The target was the DHHA1 domain-containing protein from Archaea, and the starting binder was a 90-residue minibinder.

Target sequence: MVRYLHPELPFICVNESEGILKVSARGTRELVSKGLDLSFALREAAGAVSGNGGGHNVASGASIPLGSTEEFLSIADRIIGEQLRKNASGKAK
Starting binder sequence: DLYGREEGDDYSLRLWIRNEGDYWRLIVRLNVRAGGTGSSLTVVIFSRDKDLLKEVADKILEAVKNEKNPSKLAELIENILEDIVDELNN

Modelled complex:
Amino acid sequence: MVRYLHPELPFICVNESEGILKVSARGTRELVSKGLDLSFALREAAGAVSGNGGGHNVASGASIPLGSTEEFLSIADRIIGEQLRKNASGKAK
Amino acid sequence: DLYGREEGDDYSLRLWIRNEGDYWRLIVRLNVRAGGTGSSLTVVIFSRDKDLLKEVADKILEAVKNEKNPSKLAELIENILEDIVDELNN
């Protein structure tokens, strides 16, 4: 079984430095073709915490208020989890 | 459960791998207290392949062990993840 044939490593980084919370997210083109949409996930999650988010479906960013990291990640994680669950319909090999 | 950790005078790093049913999650928490203003990095990484997440976690742990400047740790971790995703894209 070849691990490198499973392109399922979307990630979200929240970097807090000097009173600024910057978010970045990355995914793969294969996951996007199967329903991953990071721009949607970051836009929705950032909007819910009074931040701003968006970008491309494989590479997105956001700015969110100090103290909102856990709430933002909880929302984004739920959205991405739902996106990944929809893609699981093709999981049988 | 806690998968791994690294600690230095000016930083702490902790990693967890958790089962979420249909997929696994690697959670990375870095706190840096160098200089006076603290900083933190939180990363959540998703995969249906737990062994792939272990490989990612091990790469992060080893890279952090070898980095002597705590202010570079967040960029180091982000660069590792970017490189892995770039490899998966082609």

Every structure and every effect on binding described here was computed, and none was measured.

Round 1 tested G35K. Binder G35 sat in a loop and had no steady contact with the target. The mutation was computed to be neutral, and the incumbent stayed as it was. K35 found no steady partner either, and the only other difference was that V44 no longer packed against target L73. A charge added where nothing on the target is within steady reach probably has little to act on.

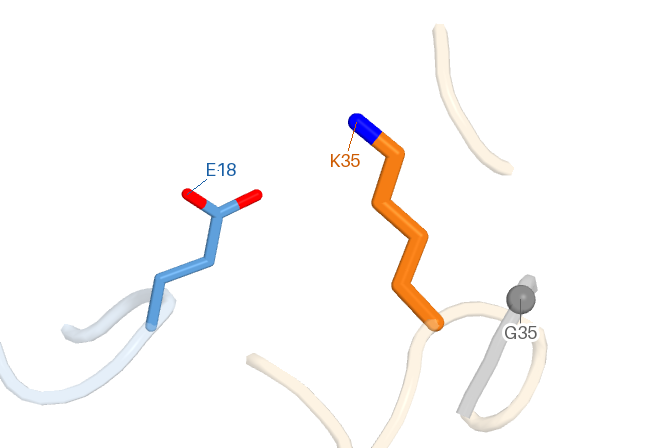
Close-up of G35K, with the old side chain in gray, the new one in orange and target residue E18 in blue. The close-ups each come from a single predicted structure, whose polar contacts are dashed; only those that persist from model to model count as bonds in the text.

Round 2 combined T42E, V56T and I84V. T42, on the binder's fourth strand, paired backbone to backbone with target V14 and rested its side chain on target L73. V56 and I84, on the two helices, lay near target L9, V56 packed against it and I84 only grazing it. Together the mutations were expected to hurt, and none was kept. The model gave no reliable placement for the changed residues, so contacts cannot explain the result. A charged glutamate facing greasy L73 is one plausible cause, but the three changes were not separated.

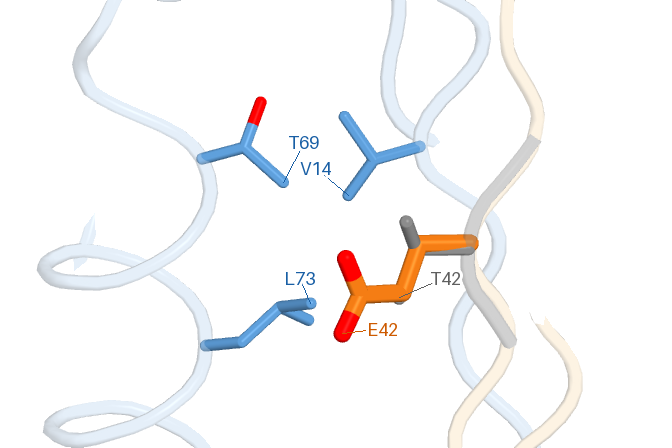
Close-up of T42E, with target residues V14, T69 and L73.

Round 3 tested N90G at the binder's last residue, where N90 did no more than brush target R29. The modelled interaction was essentially unchanged, and the incumbent stood. G90 had no steady contact. Elsewhere, binder R29 formed a salt bridge with target E70, and the side chain of binder N89 hydrogen-bonded to the backbone of target G27. The lost side chain had probably contributed little.

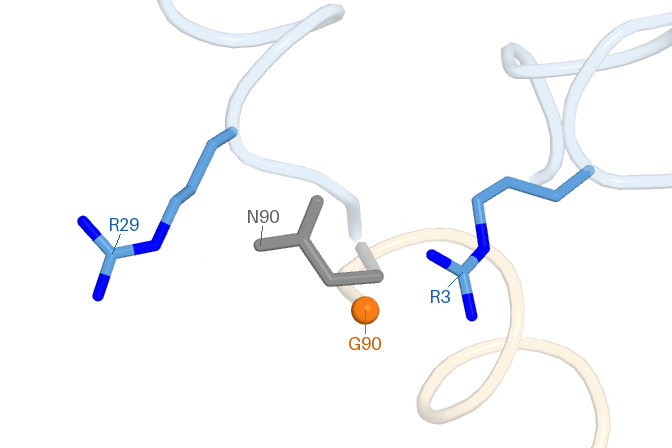
Close-up of N90G, with target residues R3 and R29.

Round 4 tested V44L. V44, on strand 4, paired through its backbone with target I12 and packed its side chain against target L73. L44 made a better predicted binder and became part of the incumbent. The backbone pairing was kept, and the side chain now reached target D77 as well as L73. The likely reason is size: leucine is larger than valine and can cover more of the target's surface while staying hydrophobic.

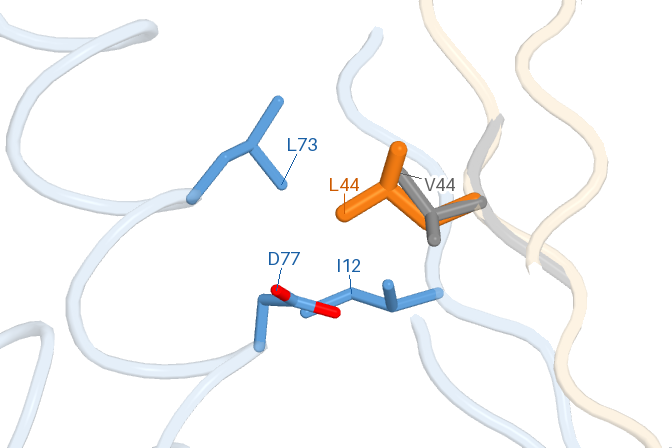
Close-up of V44L, with target residues I12, L73 and D77.

Round 5 combined F46H with E78D. F46, on strand 4, paired through its backbone with target P10 and packed against target P10, D77, I80 and L84. E78, on the second helix, packed against target C13 and hydrogen-bonded to target N15. The pair was computed to be strongly unfavorable and was dropped. The binder settled differently on the target: H46 touched only L73, and D78 formed a salt bridge with target R26. Binder Y23, S39 and T42 lost their packing on target G81, S17 and L73. The smaller, more polar histidine may have been a poor replacement for phenylalanine's broad packing, but E78D could share the blame.

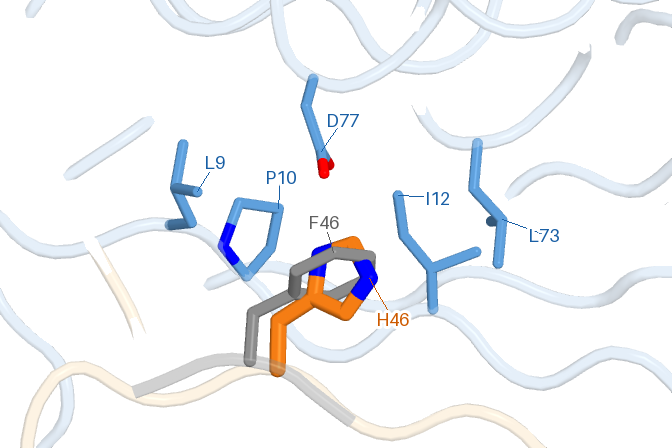
Close-up of F46H, with the old binder laid onto the new pose and target residues L9, P10, I12, L73 and D77.

Round 6 tested I45V. I45, on strand 4, packed against target L9 and F11. The predicted binding did not move, so the incumbent was retained. V45 packed against the same two residues. Both side chains are hydrophobic and differ little in size, which probably explains why the swap was tolerated.

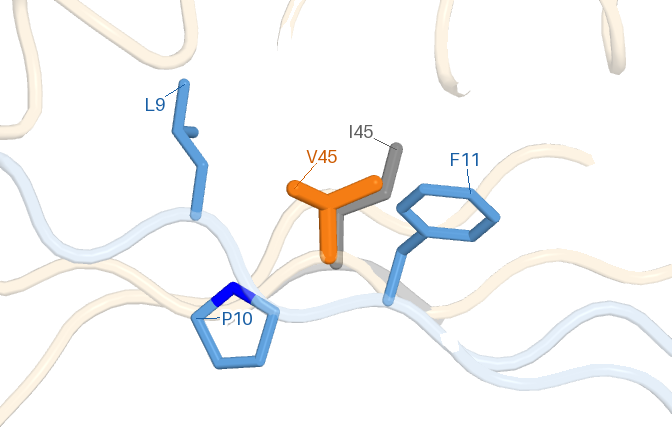
Close-up of I45V, with target residues L9, P10 and F11.

Round 7 returned to position 46 with F46R. In the incumbent, F46 still had its backbone pairing with target P10 and its packing against P10, D77, I80 and L84. With arginine there, the modelled interaction got stronger, and F46R was carried forward. R46 kept the pairing and the contact with P10, gave up I80 and L84, and formed a salt bridge with D77. That attraction between opposite charges probably outweighed the lost packing, which included binder Y23 on target G81 and binder V43 on target F11. Binder R48 now packed against target H6, though it also lay near the like charge of target K34.

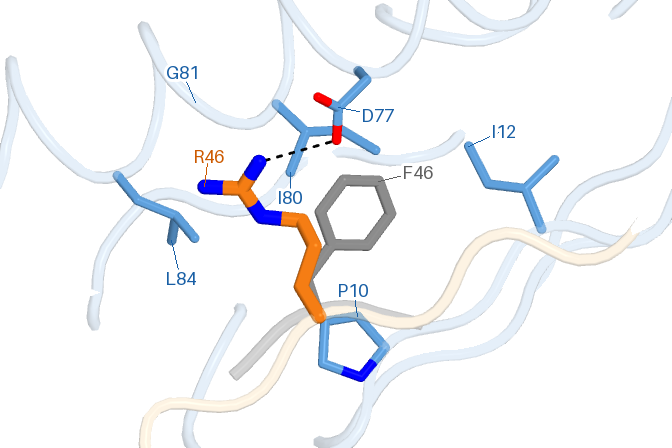
Close-up of F46R, with target residues P10, I12, D77, I80, G81 and L84.

Round 8 combined E55W and V85T, one on each helix. E55 merely skimmed target R3 and Y4, while V85 packed against target F11. The double mutant was predicted to bind about as well as the incumbent, which was kept. W55 had no steady contact, and T85 only grazed L9, F11, G27 and T28. Threonine is close to valine in size, which may be why the looser contact cost so little, although an effect of E55W could have masked a loss.

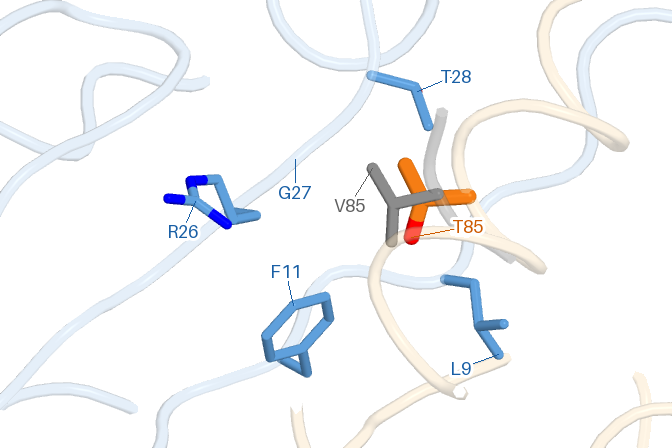
Close-up of V85T, with target residues L9, F11, R26, G27 and T28.

Round 9 tested V85A alone, at the same helix position, where V85 packed against target F11. This was a much poorer predicted binder, and valine stayed. The binder's placement changed, leaving A85 against target L5. Binder I45 lost its packing on target L9, and binder S47 lost its hydrogen bond to the backbone of target E8. New contacts, including a salt bridge from binder R29 to target E70, did not make up for this. Alanine is smaller than either valine or threonine, so lost bulk is a reasonable explanation.

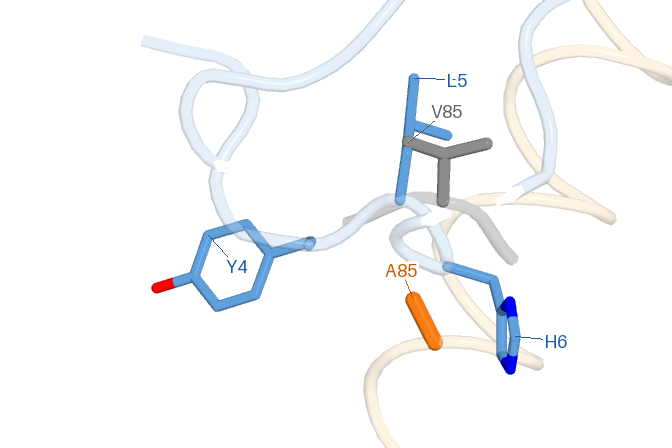
Close-up of V85A, with the old binder laid onto the new pose and target residues Y4, L5 and H6.

Round 10 tested V43L. V43, on strand 4, packed against target C13. The change was expected to hurt badly, and it was not adopted. L43 actually touched more of the target, F11 as well as C13, but neighboring binder L41 moved its packing from target N15 to C13, and binder D49 left target Y4. The extra bulk may have fitted poorly at this position; the contact list alone does not account for so large a loss.

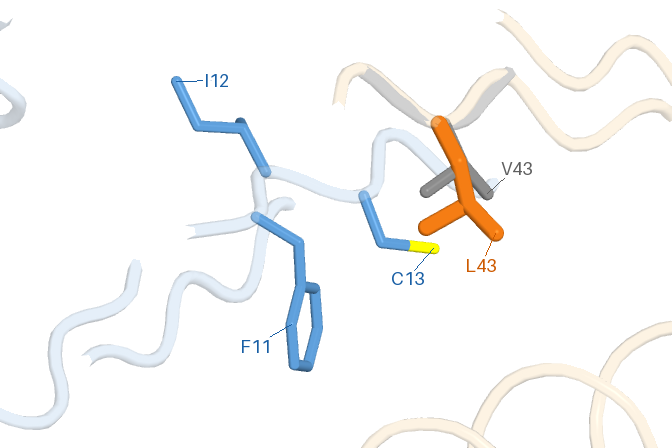
Close-up of V43L, with target residues F11, I12 and C13.

Round 11 tested R48Q. R48, in the loop after strand 4, packed against target H6 and E8, hydrogen-bonded to H6 and formed a salt bridge with E8, all while close to the like-charged K34. The computed effect was negligible, and arginine remained. Q48 only skimmed E8, and binder D49 and V56 lost their packing on target Y4 and L9. Losing the attraction to E8 may have been offset by relief from the repulsion of K34.

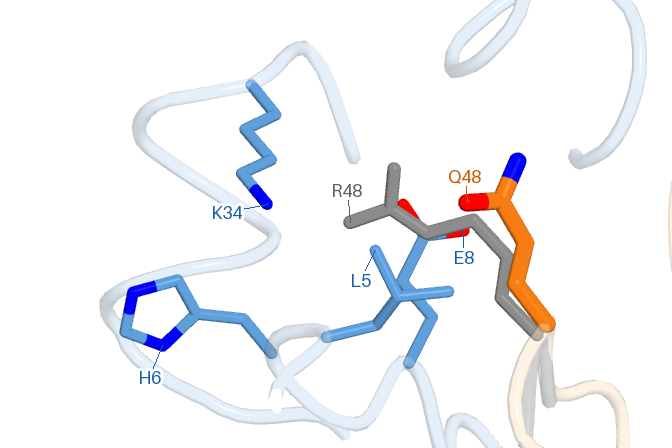
Close-up of R48Q, with target residues L5, H6, E8 and K34.

Round 12 placed a large aromatic residue at position 43, V43Y, where valine packed against target C13. It was computed to be highly unfavorable, and the incumbent was unchanged. Y43 packed against both F11 and C13, yet binder R48 lost its packing on target H6, binder D49 moved from target Y4 to H6, and binder E78 lost its hydrogen bond to target N15. As with leucine, greater size was probably the problem.

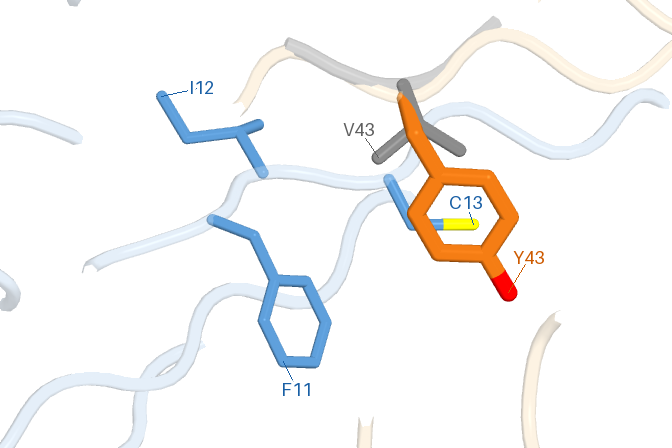
Close-up of V43Y, with target residues F11, I12 and C13.

Round 13 combined K65S and E82H. K65, on the first helix, had no steady contact with the target, whereas E82, on the second, formed a salt bridge with target R26. Together they gave a better predicted binder, and both entered the incumbent. S65 still had no steady contact. H82 gave up the salt bridge but packed against target F11 and R26 and hydrogen-bonded to R26. The histidine ring's packing is the likelier source of the gain, though the two mutations were never tested apart.

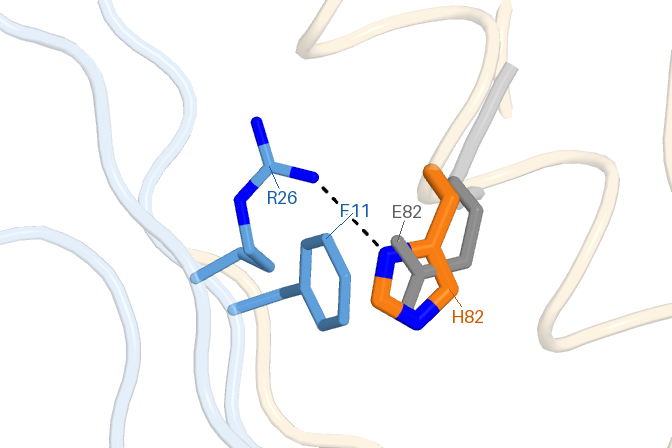
Close-up of E82H, with target residues F11 and R26.

Round 14 tested R48E, reversing the charge at a position where arginine packed against target H6, formed a salt bridge with target E8 and sat near target K34. The modelled interaction got weaker, and R48 was retained. E48 packed against E8, placing two negative charges close together, and their repulsion is the simplest explanation. Binder D49, L52 and E55 also lost contacts with target Y4, while binder L88 gained packing on target T28.

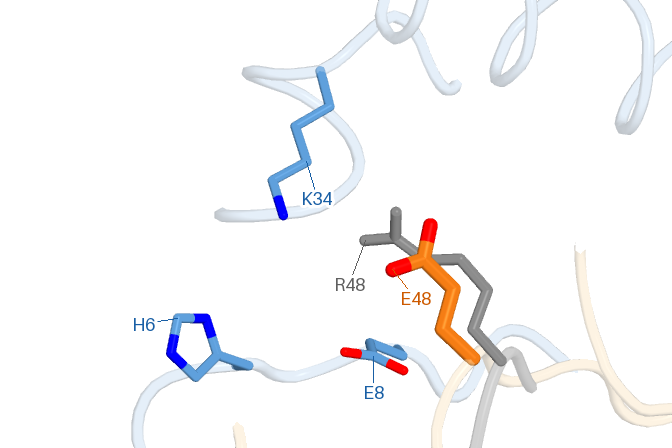
Close-up of R48E, with target residues H6, E8 and K34.

Round 15 tested L53F on the first helix, where L53 just grazed target L9. This was expected to be severely damaging, and leucine was kept. F53 did pack against L9, and binder E55 gained a salt bridge with target R3, but binder V56 lost its own packing on L9, and D49 and E55 lost their contacts with target Y4. The larger ring may have crowded its neighbors, though these exchanges do not fully explain the size of the drop.

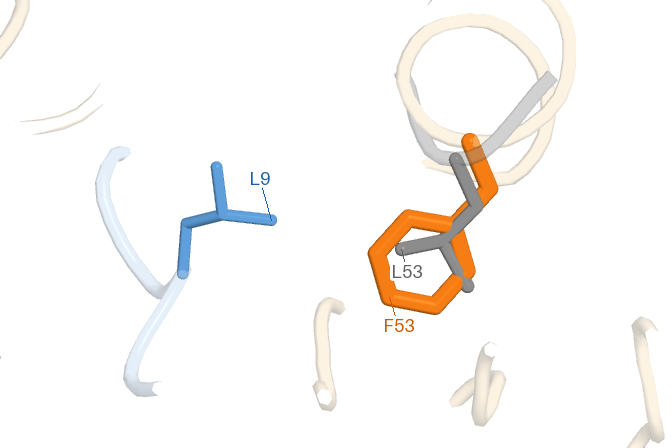
Close-up of L53F, with target residue L9.

Round 16 combined G38R, I45V and N89D. G38, in a loop, had no steady contact; I45 packed against target L9 and F11; N89, near the binder's end, packed against target T28 and R29 and hydrogen-bonded to the R29 backbone through both its backbone and its side chain. The trio was computed to be favorable, and all three mutations joined the incumbent. R38 only brushed target E18, and V45 kept both of its contacts. D89 formed a salt bridge with target R26 and kept its packing on T28 and its side-chain bond to the R29 backbone. That new charge pairing may explain the gain, but the credit cannot be assigned to one mutation.

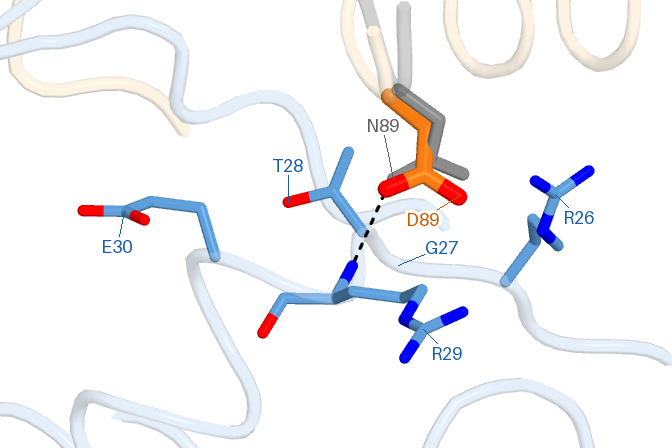
Close-up of N89D, with target residues R26, G27, T28, R29 and E30.

Round 17 combined V43F with L52Y. V43 packed against target C13, and L52, on the first helix, packed against target L9. The pair made a far poorer predicted binder and was discarded. F43 still met C13, but Y52 left L9 and only grazed target R3. Binder V56 also lost L9, and hydrogen bonds from S47 to the E8 backbone and from E78 to N15 disappeared. Bulk at 43 and the lost hydrophobic contact at 52 may both have contributed.

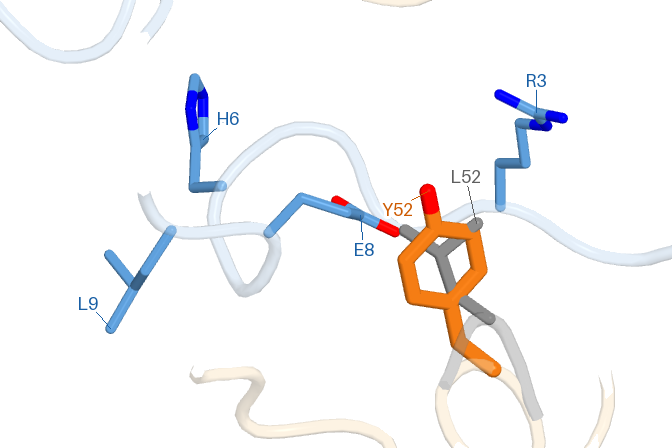
Close-up of L52Y, with target residues R3, H6, E8 and L9.

Round 18 combined R25W, E78R and L88M. R25, on the third strand, formed a salt bridge with target D77; E78 packed against target C13 and hydrogen-bonded to target N15; L88 packed against target P7 and L9. The combination was expected to hurt, so the incumbent held. W25 packed against and hydrogen-bonded to D77 but no longer offered a positive charge, R78 kept only the bond to N15, and M88 kept both contacts. The lost charge pairing at D77 is a likely contributor, not an isolated cause.

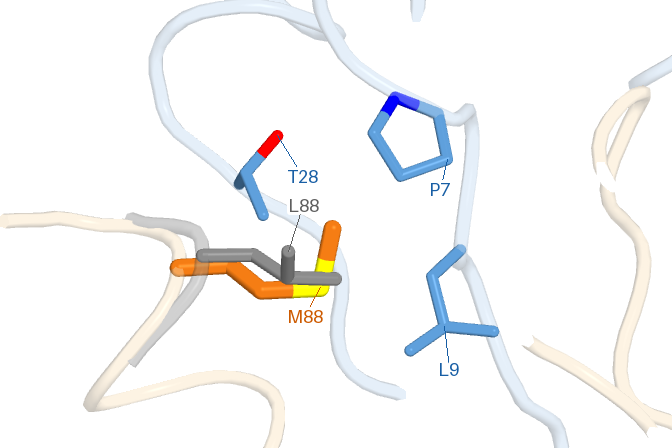
Close-up of L88M, with target residues P7, L9 and T28.

Round 19 combined V43I, A74V and H82P. V43 packed against target C13, A74 lightly touched target N15, and H82 packed against target F11. The modelled interaction became much weaker, and none of the three was kept. Each new residue had the same direct contact as the old one, but binder R46 lost its backbone pairing with target P10 and its packing on D77, and S47 lost its bond to the E8 backbone. Proline generally disrupts the middle of a helix, so H82P is a natural suspect, with V43I and A74V not excluded.

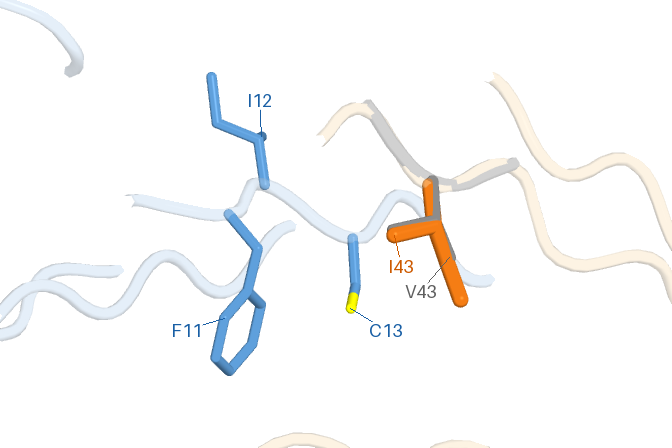
Close-up of V43I, with target residues F11, I12 and C13.

The best design was therefore the incumbent from round 16, carrying G38R, V44L, I45V, F46R, K65S, E82H and N89D. It was a far better predicted binder than the starting design.

Final binder sequence: DLYGREEGDDYSLRLWIRNEGDYWRLIVRLNVRAGGTRSSLTVLVRSRDKDLLKEVADKILEAVSNEKNPSKLAELIENILHDIVDELDN

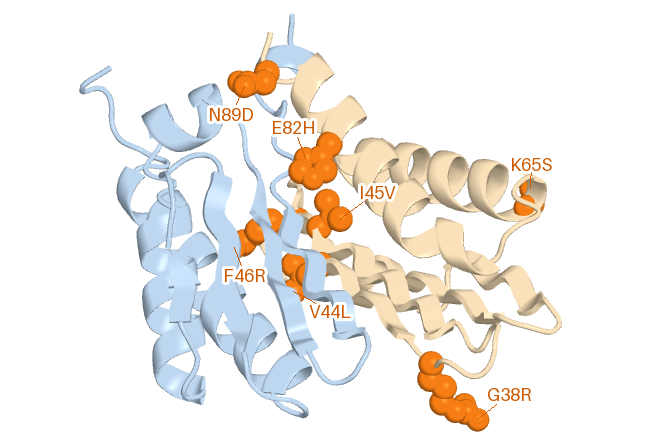
The whole final complex, with the target in pale blue, the binder in pale orange and the side chains that differ from the start shown as orange spheres.

Taken together, the predictions favored a binder whose fourth strand paired with the target strand from P10 to E16 while its side chains matched what lay on either side. Position 44 favored a leucine over L73 and D77, and position 46 an arginine facing D77, where R25 also supplied positive charge. Position 45 accepted either isoleucine or valine against L9 and F11. Position 43 favored valine: leucine and tyrosine were each much worse alone, and phenylalanine and isoleucine appeared only in combinations that failed badly.

On the helices, hydrophobic residues at 52, 56 and 88 covered L9, and L53 was best left alone. Position 85 needed more bulk than alanine, with threonine tolerated in its one combined test. Histidine at 82, near F11 and R26, and aspartate at 89, near R26, were promising, but each arrived with other mutations. At 48, arginine and glutamine were predicted to be equivalent, while glutamate beside E8 was unfavorable. The patterns to avoid were extra bulk at 43 or 53, lost bulk at 85, and negative charge facing E8. Contact counts alone were a poor guide, since several larger side chains touched more of the target and still scored as weaker predicted binders.